# A minibinder against dephospho-CoA kinase

The starting design is a 75-residue minibinder aimed at dephospho-CoA kinase from the Bacteroidota/Chlorobiota group.

Target: MEVIQEGTLVIGITGGIGCGKTTVSHFISELGYIVISTDEKAKELMVTDFNIKNKIFRAFGSESYNSDGSLNSQYISDLVFGKTDEHTKRLSQLNSIVHPPVIDYMIEEVQKYEEKGEPLVFIESALIYEAELEEGFDYVIVVDSTEENAIQRITQRTGMTEEIARIRMKQQISQQEKKQLADFVIENNGTVDELKQSVKTLMNIVKNLKVIK

Starting design: ERRLYYDYNGKPIPIFEDEDDTEEERELSRLARRLLNRQEAYELYKEAEENGELNPNIYANPPTEAERELEEFLE

Folding the sequences together gives this model.
């Protein structure tokens, strides 16, 4: 009996703010799987890529960057997160600047691992559905939590107010819609150990997936 | 051979398509692969459930009725 692996299986990991996507990604990585973080790459590019910095500067002004070249996160947050249509429009504009080079990075990383013969790669991305990327993945895992638990994590971890956290949640595609679109869902409303066991259990299923031709 | 390629507009570039296919044929092929992938995922999930290998915090979504009807049409 012979099993033939054709190409690299690509699985997205996503979820709304505060739902635990990054923690799930860390547990997957601890199990020995390859996880590519596009969210971290996006943050890096906004401060290191001259073309992206230029576009942000032209769109949002010089206050976008501190004198040391770092992103003025509070200024950008105040511009793009809020209750008005203009906040949402600015968020869309910011995303249109950042998404294309992050997508290029994602494609390059997958190609690299495929050339090495890796059977499986995970991609951590908060924006899979918001950027309409789902068709580029073989499978998508959504990490979900109740609004209450997500807000508690956000406020405790970041110091963000509950009001601001709720605004940012409303500017994302709803968790209910994401859960309907996903292939798999992990509910994260218990302890960290419960989440770790959920990830182990799901990986036992996921490791047996194949791309059907 | 990879499903993550994207064109200038962010649209996925199909990996398993014949270069001579029309855009309509390429779109249909992508939908068919997505449906079969969803079915494979759900079947493995159901097998694990039947074997008592799940916990209540994870689940898989089955193919939708529309997706099942598309599969029957493509046969």

The binder's long helix lies across target Tyr139, Phe184 and Ile205, with binder Arg38 forming a salt bridge to target Asp183. Binder residues 57–61 pair backbone to backbone with the target's strand edge from Asp183 to Glu187, and binder Ile58 rests among target Ile186, Ser198, Thr201 and Leu202.

All structures and outcomes here are computed predictions, not measurements. Each design edits the binder's best sequence so far, called the parent sequence.

## The helix and the strand edge

The first design, Glu1→Asn, Arg38→Tyr, Asn57→Ser and Ile58→Met, is expected to be a much weaker binder. It has no reliable modelled placement. Tyrosine lacks the charge that pairs with target Asp183, and flexible methionine may fit less snugly than isoleucine, but neither edit is isolated.

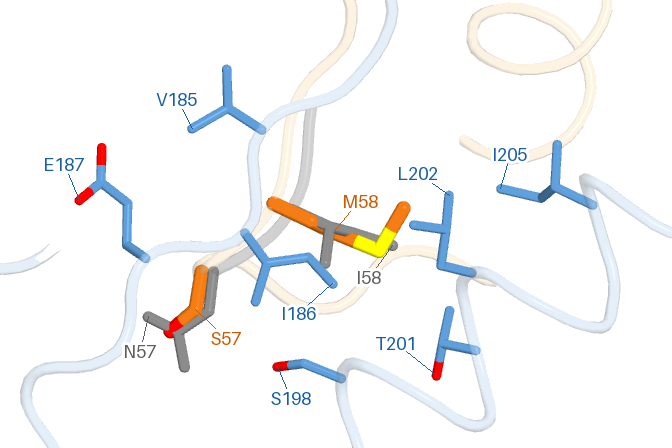
Ile58→Met and Asn57→Ser near target Ile186, Glu187 and Leu202, with old side chains gray, new ones orange and target residues blue. The close-ups each come from a single predicted structure, whose polar contacts are dashed; only those that persist from model to model count as bonds in the text.

Together, Arg38→Phe, Ala48→Gly and Asn55→His are predicted to impair binding severely. Again the placement is uncertain. Phenylalanine cannot form the salt bridge, glycine removes the methyl group facing target Ile205, and histidine may disturb the hydrogen bond to target Ser198.

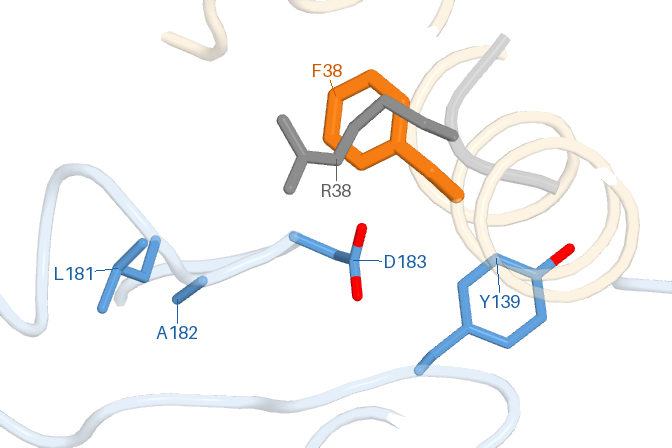
Arg38→Phe, overlaid on the parent's pose, beside target Leu181 and Asp183.

Arg2→Val, Arg3→Gln and Asn37→Ser are predicted to be harmless, though not helpful enough to keep. Both arginines contribute little contact. Serine still lies against target Tyr139 and adds a hydrogen bond through its own backbone, while binder Leu4 and Tyr6 shed some packing.

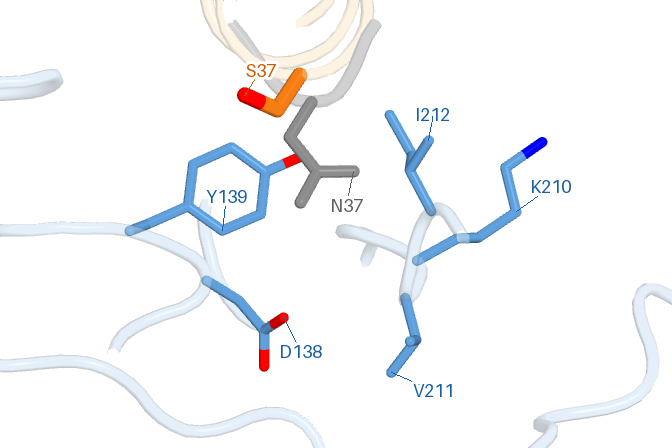
Asn37→Ser beside target Asp138 and Tyr139.

With Phe16→Leu, Leu36→Arg, Arg38→Glu and Glu40→Gly, the design underperforms badly in silico. Glutamate puts a negative charge beside target Asp183, probably turning attraction into repulsion. The other edits give up packing on target Ile212 and Lys213.

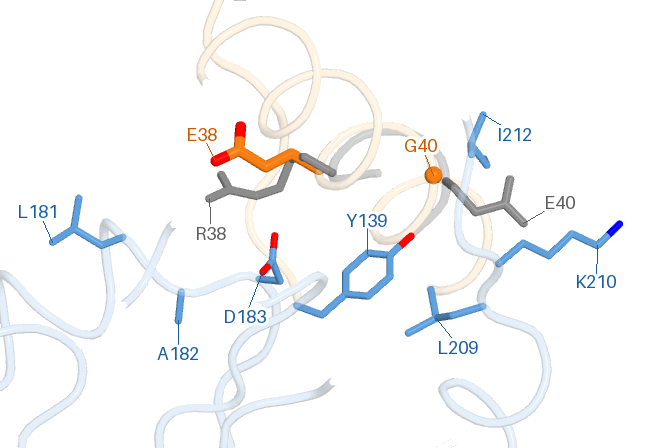
Arg38→Glu and Glu40→Gly with target Asp183 and Ile212.

## The helix face and its flanks

Asp7→Pro, Phe16→Thr, Glu40→Ile and Leu54→Ile are predicted to improve binding, and this design becomes the parent sequence. The binder shifts, and its residue 40 trades target Ile212 for Val3, a natural hydrophobic partner for isoleucine. However, binder Thr16 only grazes target Lys213, Pro7 has no stable contact, and Ile54 remains peripheral, so contacts do not clearly explain the gain.

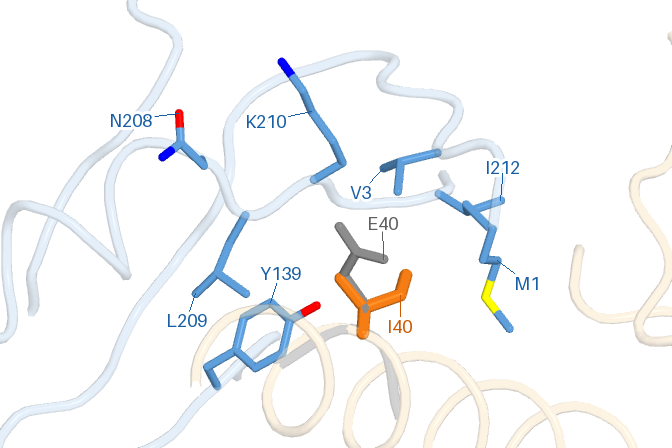
Glu40→Ile with target Val3 and Ile212.

The combination Leu4→Ile, Ile15→Asp, Ala41→Val and Tyr45→Ile is expected to bind far more weakly. Binder residues 41 and 45 gain contacts, but residues 4 and 15 lose theirs, the binder moves, and its Arg38 loses a hydrogen bond to the backbone of target Leu181. Valine may be too bulky for alanine's place against target Tyr139 and Phe184.

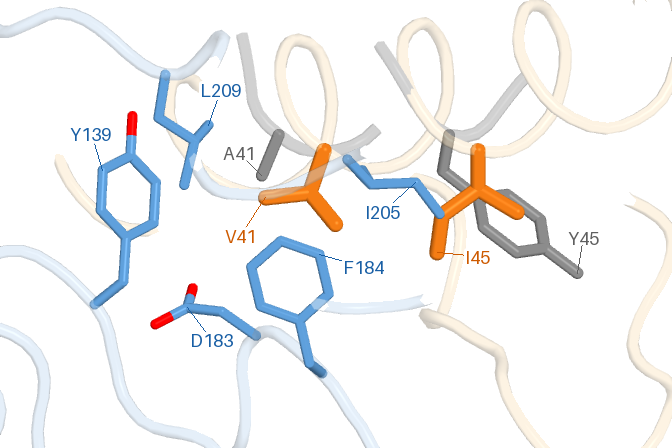
Ala41→Val and Tyr45→Ile near target Tyr139, Phe184 and Ile205.

## The strand and neighboring loops

Arg34→Lys, Tyr59→Phe and Asn61→Asp are predicted to be very harmful. Lysine gains a salt bridge to target Glu135, and phenylalanine preserves strand pairing. The likelier problem is binder residue 61, which loses its hydrogen bonds to the backbone of target Lys179, Ala182 and Asp183. Asparagine's amide can donate to backbone carbonyls, whereas aspartate's carboxylate cannot.

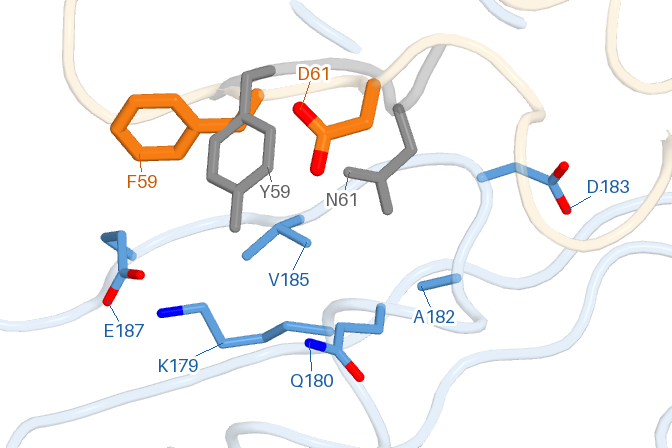
Tyr59→Phe and Asn61→Asp along target Lys179, Ala182 and Val185.

Predicted binding is about unchanged by Leu4→Met, Glu53→Gln and Tyr59→Thr, so the parent sequence stays. Threonine gives up packing on target Val185 but keeps the backbone hydrogen bond, suggesting that the aromatic ring is dispensable.

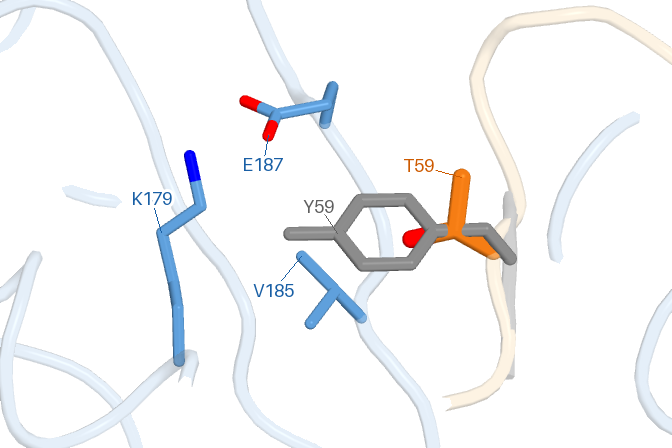
Tyr59→Thr beside target Val185 and Glu187.

A design carrying Leu36→Glu, Arg38→Met and Ile54→Phe underperforms by a wide margin in silico. The binder shifts, and glutamate loses leucine's packing on target Met1 and Ile212. Methionine is long but uncharged, and it reproduces neither arginine's salt bridge nor its hydrogen bond.

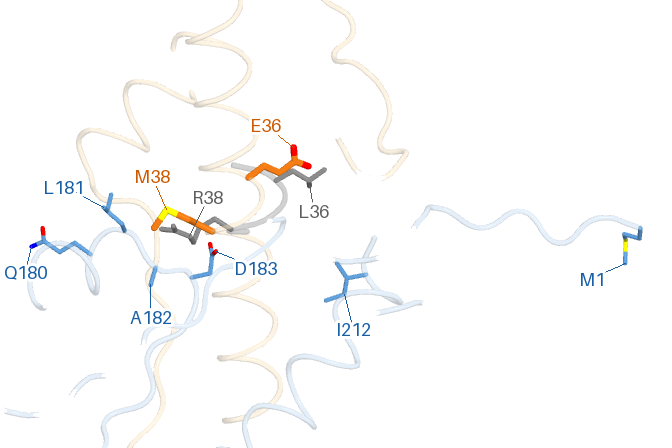
Arg38→Met and Leu36→Glu with target Met1, Asp183 and Ile212.

Leu4→Ala, Arg34→Thr and Ile54→Leu are predicted to impair binding. The shorter side chains lose contact with target Ile4 and Leu181, respectively, while leucine skims target Thr201 and Ile205 as isoleucine does. The binder also shifts, separating its Ile40 from target Val3. No single cause stands out.

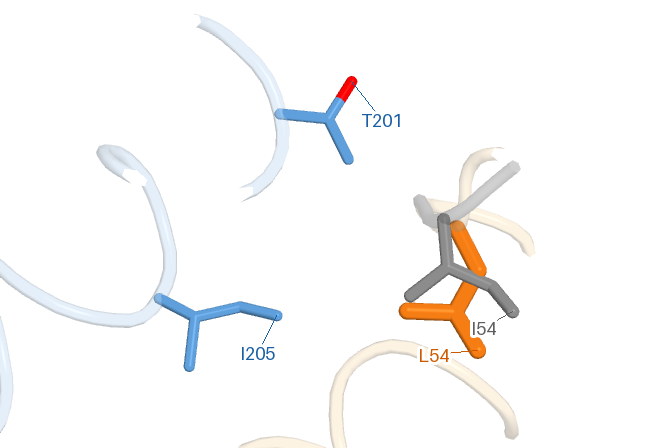
Ile54→Leu near target Thr201 and Ile205.

Combining Leu4→Ala, Ala41→Glu, Glu53→Ser and Ile58→Pro is expected to give a far weaker binder. No dependable bound arrangement emerges. Glutamate would push a charge against target Tyr139 and Phe184, and proline could distort the strand while surrendering isoleucine's packing.

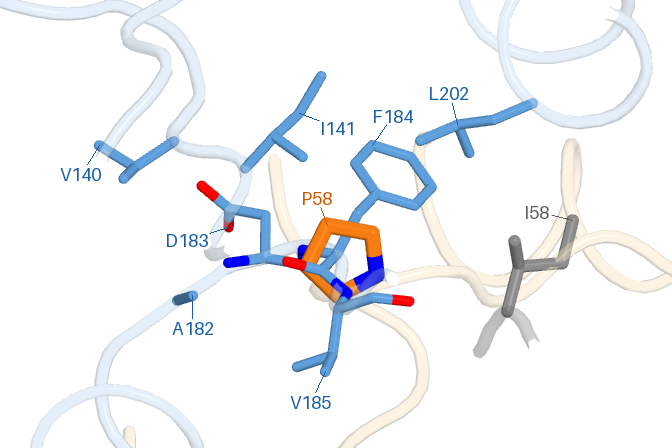
Ile58→Pro, overlaid on the parent's pose, with target Val185 and Leu202.

## The target's tail and the central interface

The design with Leu4→Pro, Glu27→Lys and Asn37→Tyr outperforms the parent sequence in silico and replaces it. Tyrosine gives up asparagine's hydrogen bond to target Asp138, but packs against target Asp138, Tyr139 and Ile212 and hydrogen-bonds to the Ile212 backbone. Binder Arg33 also bonds to that backbone, and proline moves from target Ile4 to Ile212 and Lys213. Lysine makes no lasting contact. A better grip on the target's tail plausibly explains the gain, though no edit earns sole credit.

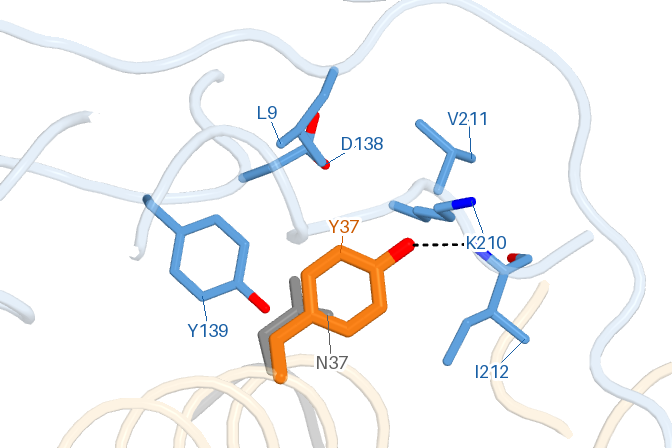
Asn37→Tyr among target Asp138, Tyr139 and Ile212.

Glu49→Arg, Asn55→Ser and Ile58→Val are predicted to be neutral and are not kept. Valine retains target Ser198 and Leu202 but loses Ile186 and Thr201. Serine's hydrogen bonds to target Ser198 and Thr201 may compensate.

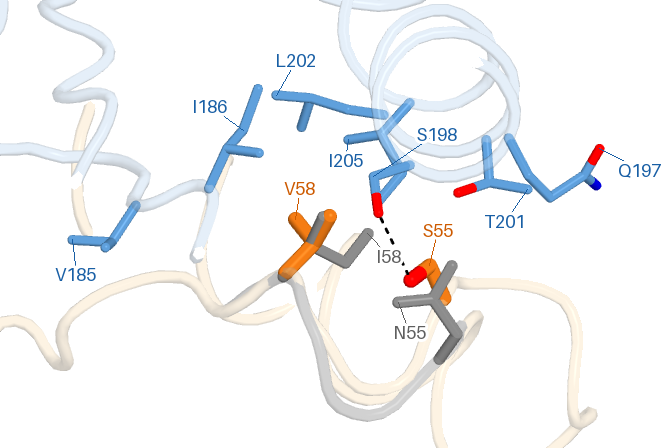
Ile58→Val and Asn55→Ser near target Ser198, Thr201 and Leu202.

Tyr37→Phe, Ala41→Asp, Asn55→Gln and Asn61→Leu are predicted to be severely harmful. The binder's position becomes uncertain. Phenylalanine and leucine lack the side-chain donors that reach the target's backbone, and aspartate brings charge to an aromatic patch, so several causes are plausible.

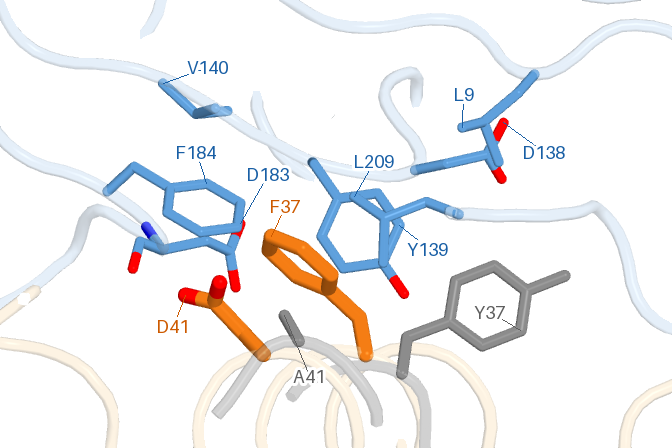
Tyr37→Phe and Ala41→Asp, overlaid on the parent's pose, near target Tyr139 and Phe184.

With Pro4→Asp, Arg30→Asp and Tyr59→Glu, the design is expected to bind much more weakly. The binder shifts, its residue 4 leaves the target's tail, and its residue 30 loses a salt bridge to target Glu135. Glutamate keeps the strand hydrogen bond but sits near target Glu187, where like charges probably repel.

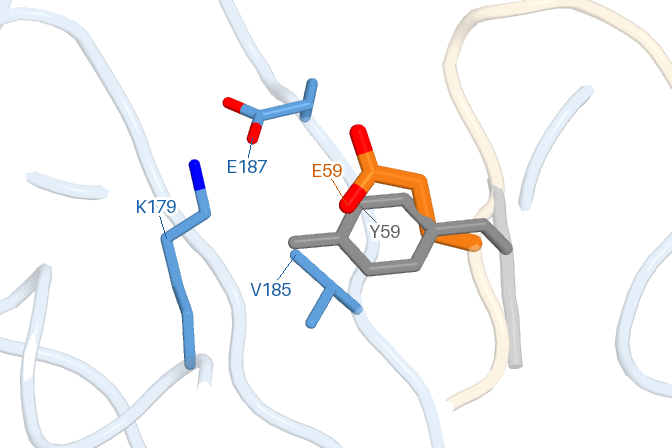
Tyr59→Glu beside target Val185 and Glu187.

Pro4→Glu, Arg38→Leu and Ala60→Ile are predicted to impair binding greatly. Leucine packs on target Tyr139 and Asp183, isoleucine reaches target Ile205, and binder Arg34 takes up a salt bridge to Asp183. These gains apparently cannot offset losing binder Arg38's polar bonds and Pro4's contact with the tail.

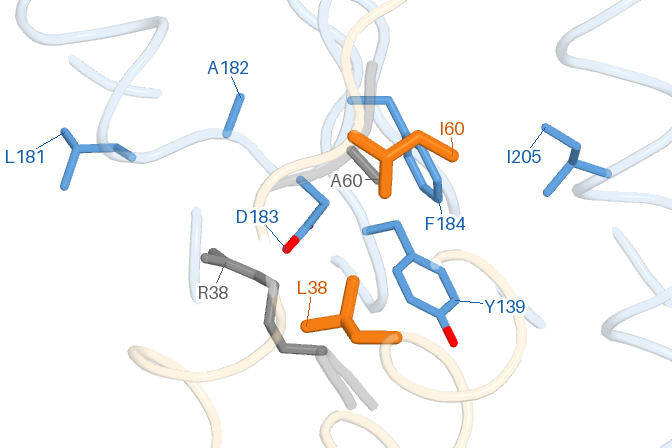
Arg38→Leu and Ala60→Ile with target Asp183, Phe184 and Ile205.

## The whole interface

The best design carries Leu4→Pro, Asp7→Pro, Phe16→Thr, Glu27→Lys, Asn37→Tyr, Glu40→Ile and Leu54→Ile. It is expected to be a much stronger binder than the start, and its interface is modelled with confidence.

Best design: ERRPYYPYNGKPIPITEDEDDTEEERKLSRLARRLLYRQIAYELYKEAEENGEINPNIYANPPTEAERELEEFLE

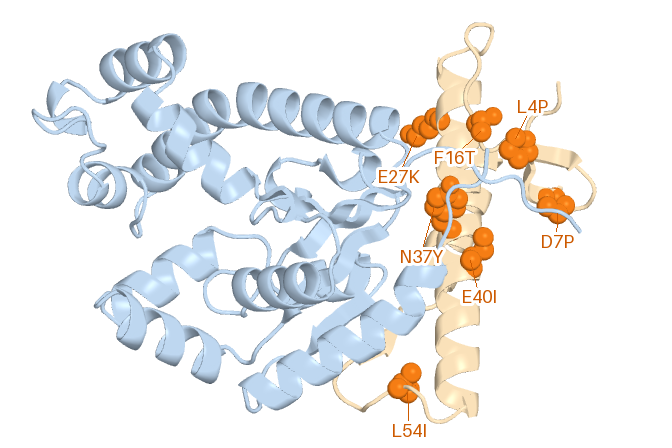
The final complex, with the target pale blue, the binder pale orange and side chains that differ from the start as orange spheres.

Because edits come in groups, the lessons for individual positions are inferences. On the binder's helix, the predictions favor Arg38 against target Asp183 and Leu181; every design replacing it falls sharply. They also favor small Ala41 against target Tyr139 and Phe184, and positive residues at binder positions 30 and 33 facing target Glu135 and Asp138. Binder Tyr37, Pro4, Ile15 and Leu36 supply packing around target Ile212.

Along the strand, the predictions favor intact backbone pairing, a branched hydrophobic residue at binder position 58, and Asn61 donating hydrogen bonds to the target's backbone. Binder position 59 accepts tyrosine or threonine. They disfavor acidic side chains at binder positions 30, 38, 59 and 61, bulk or charge at 41, and proline at 58.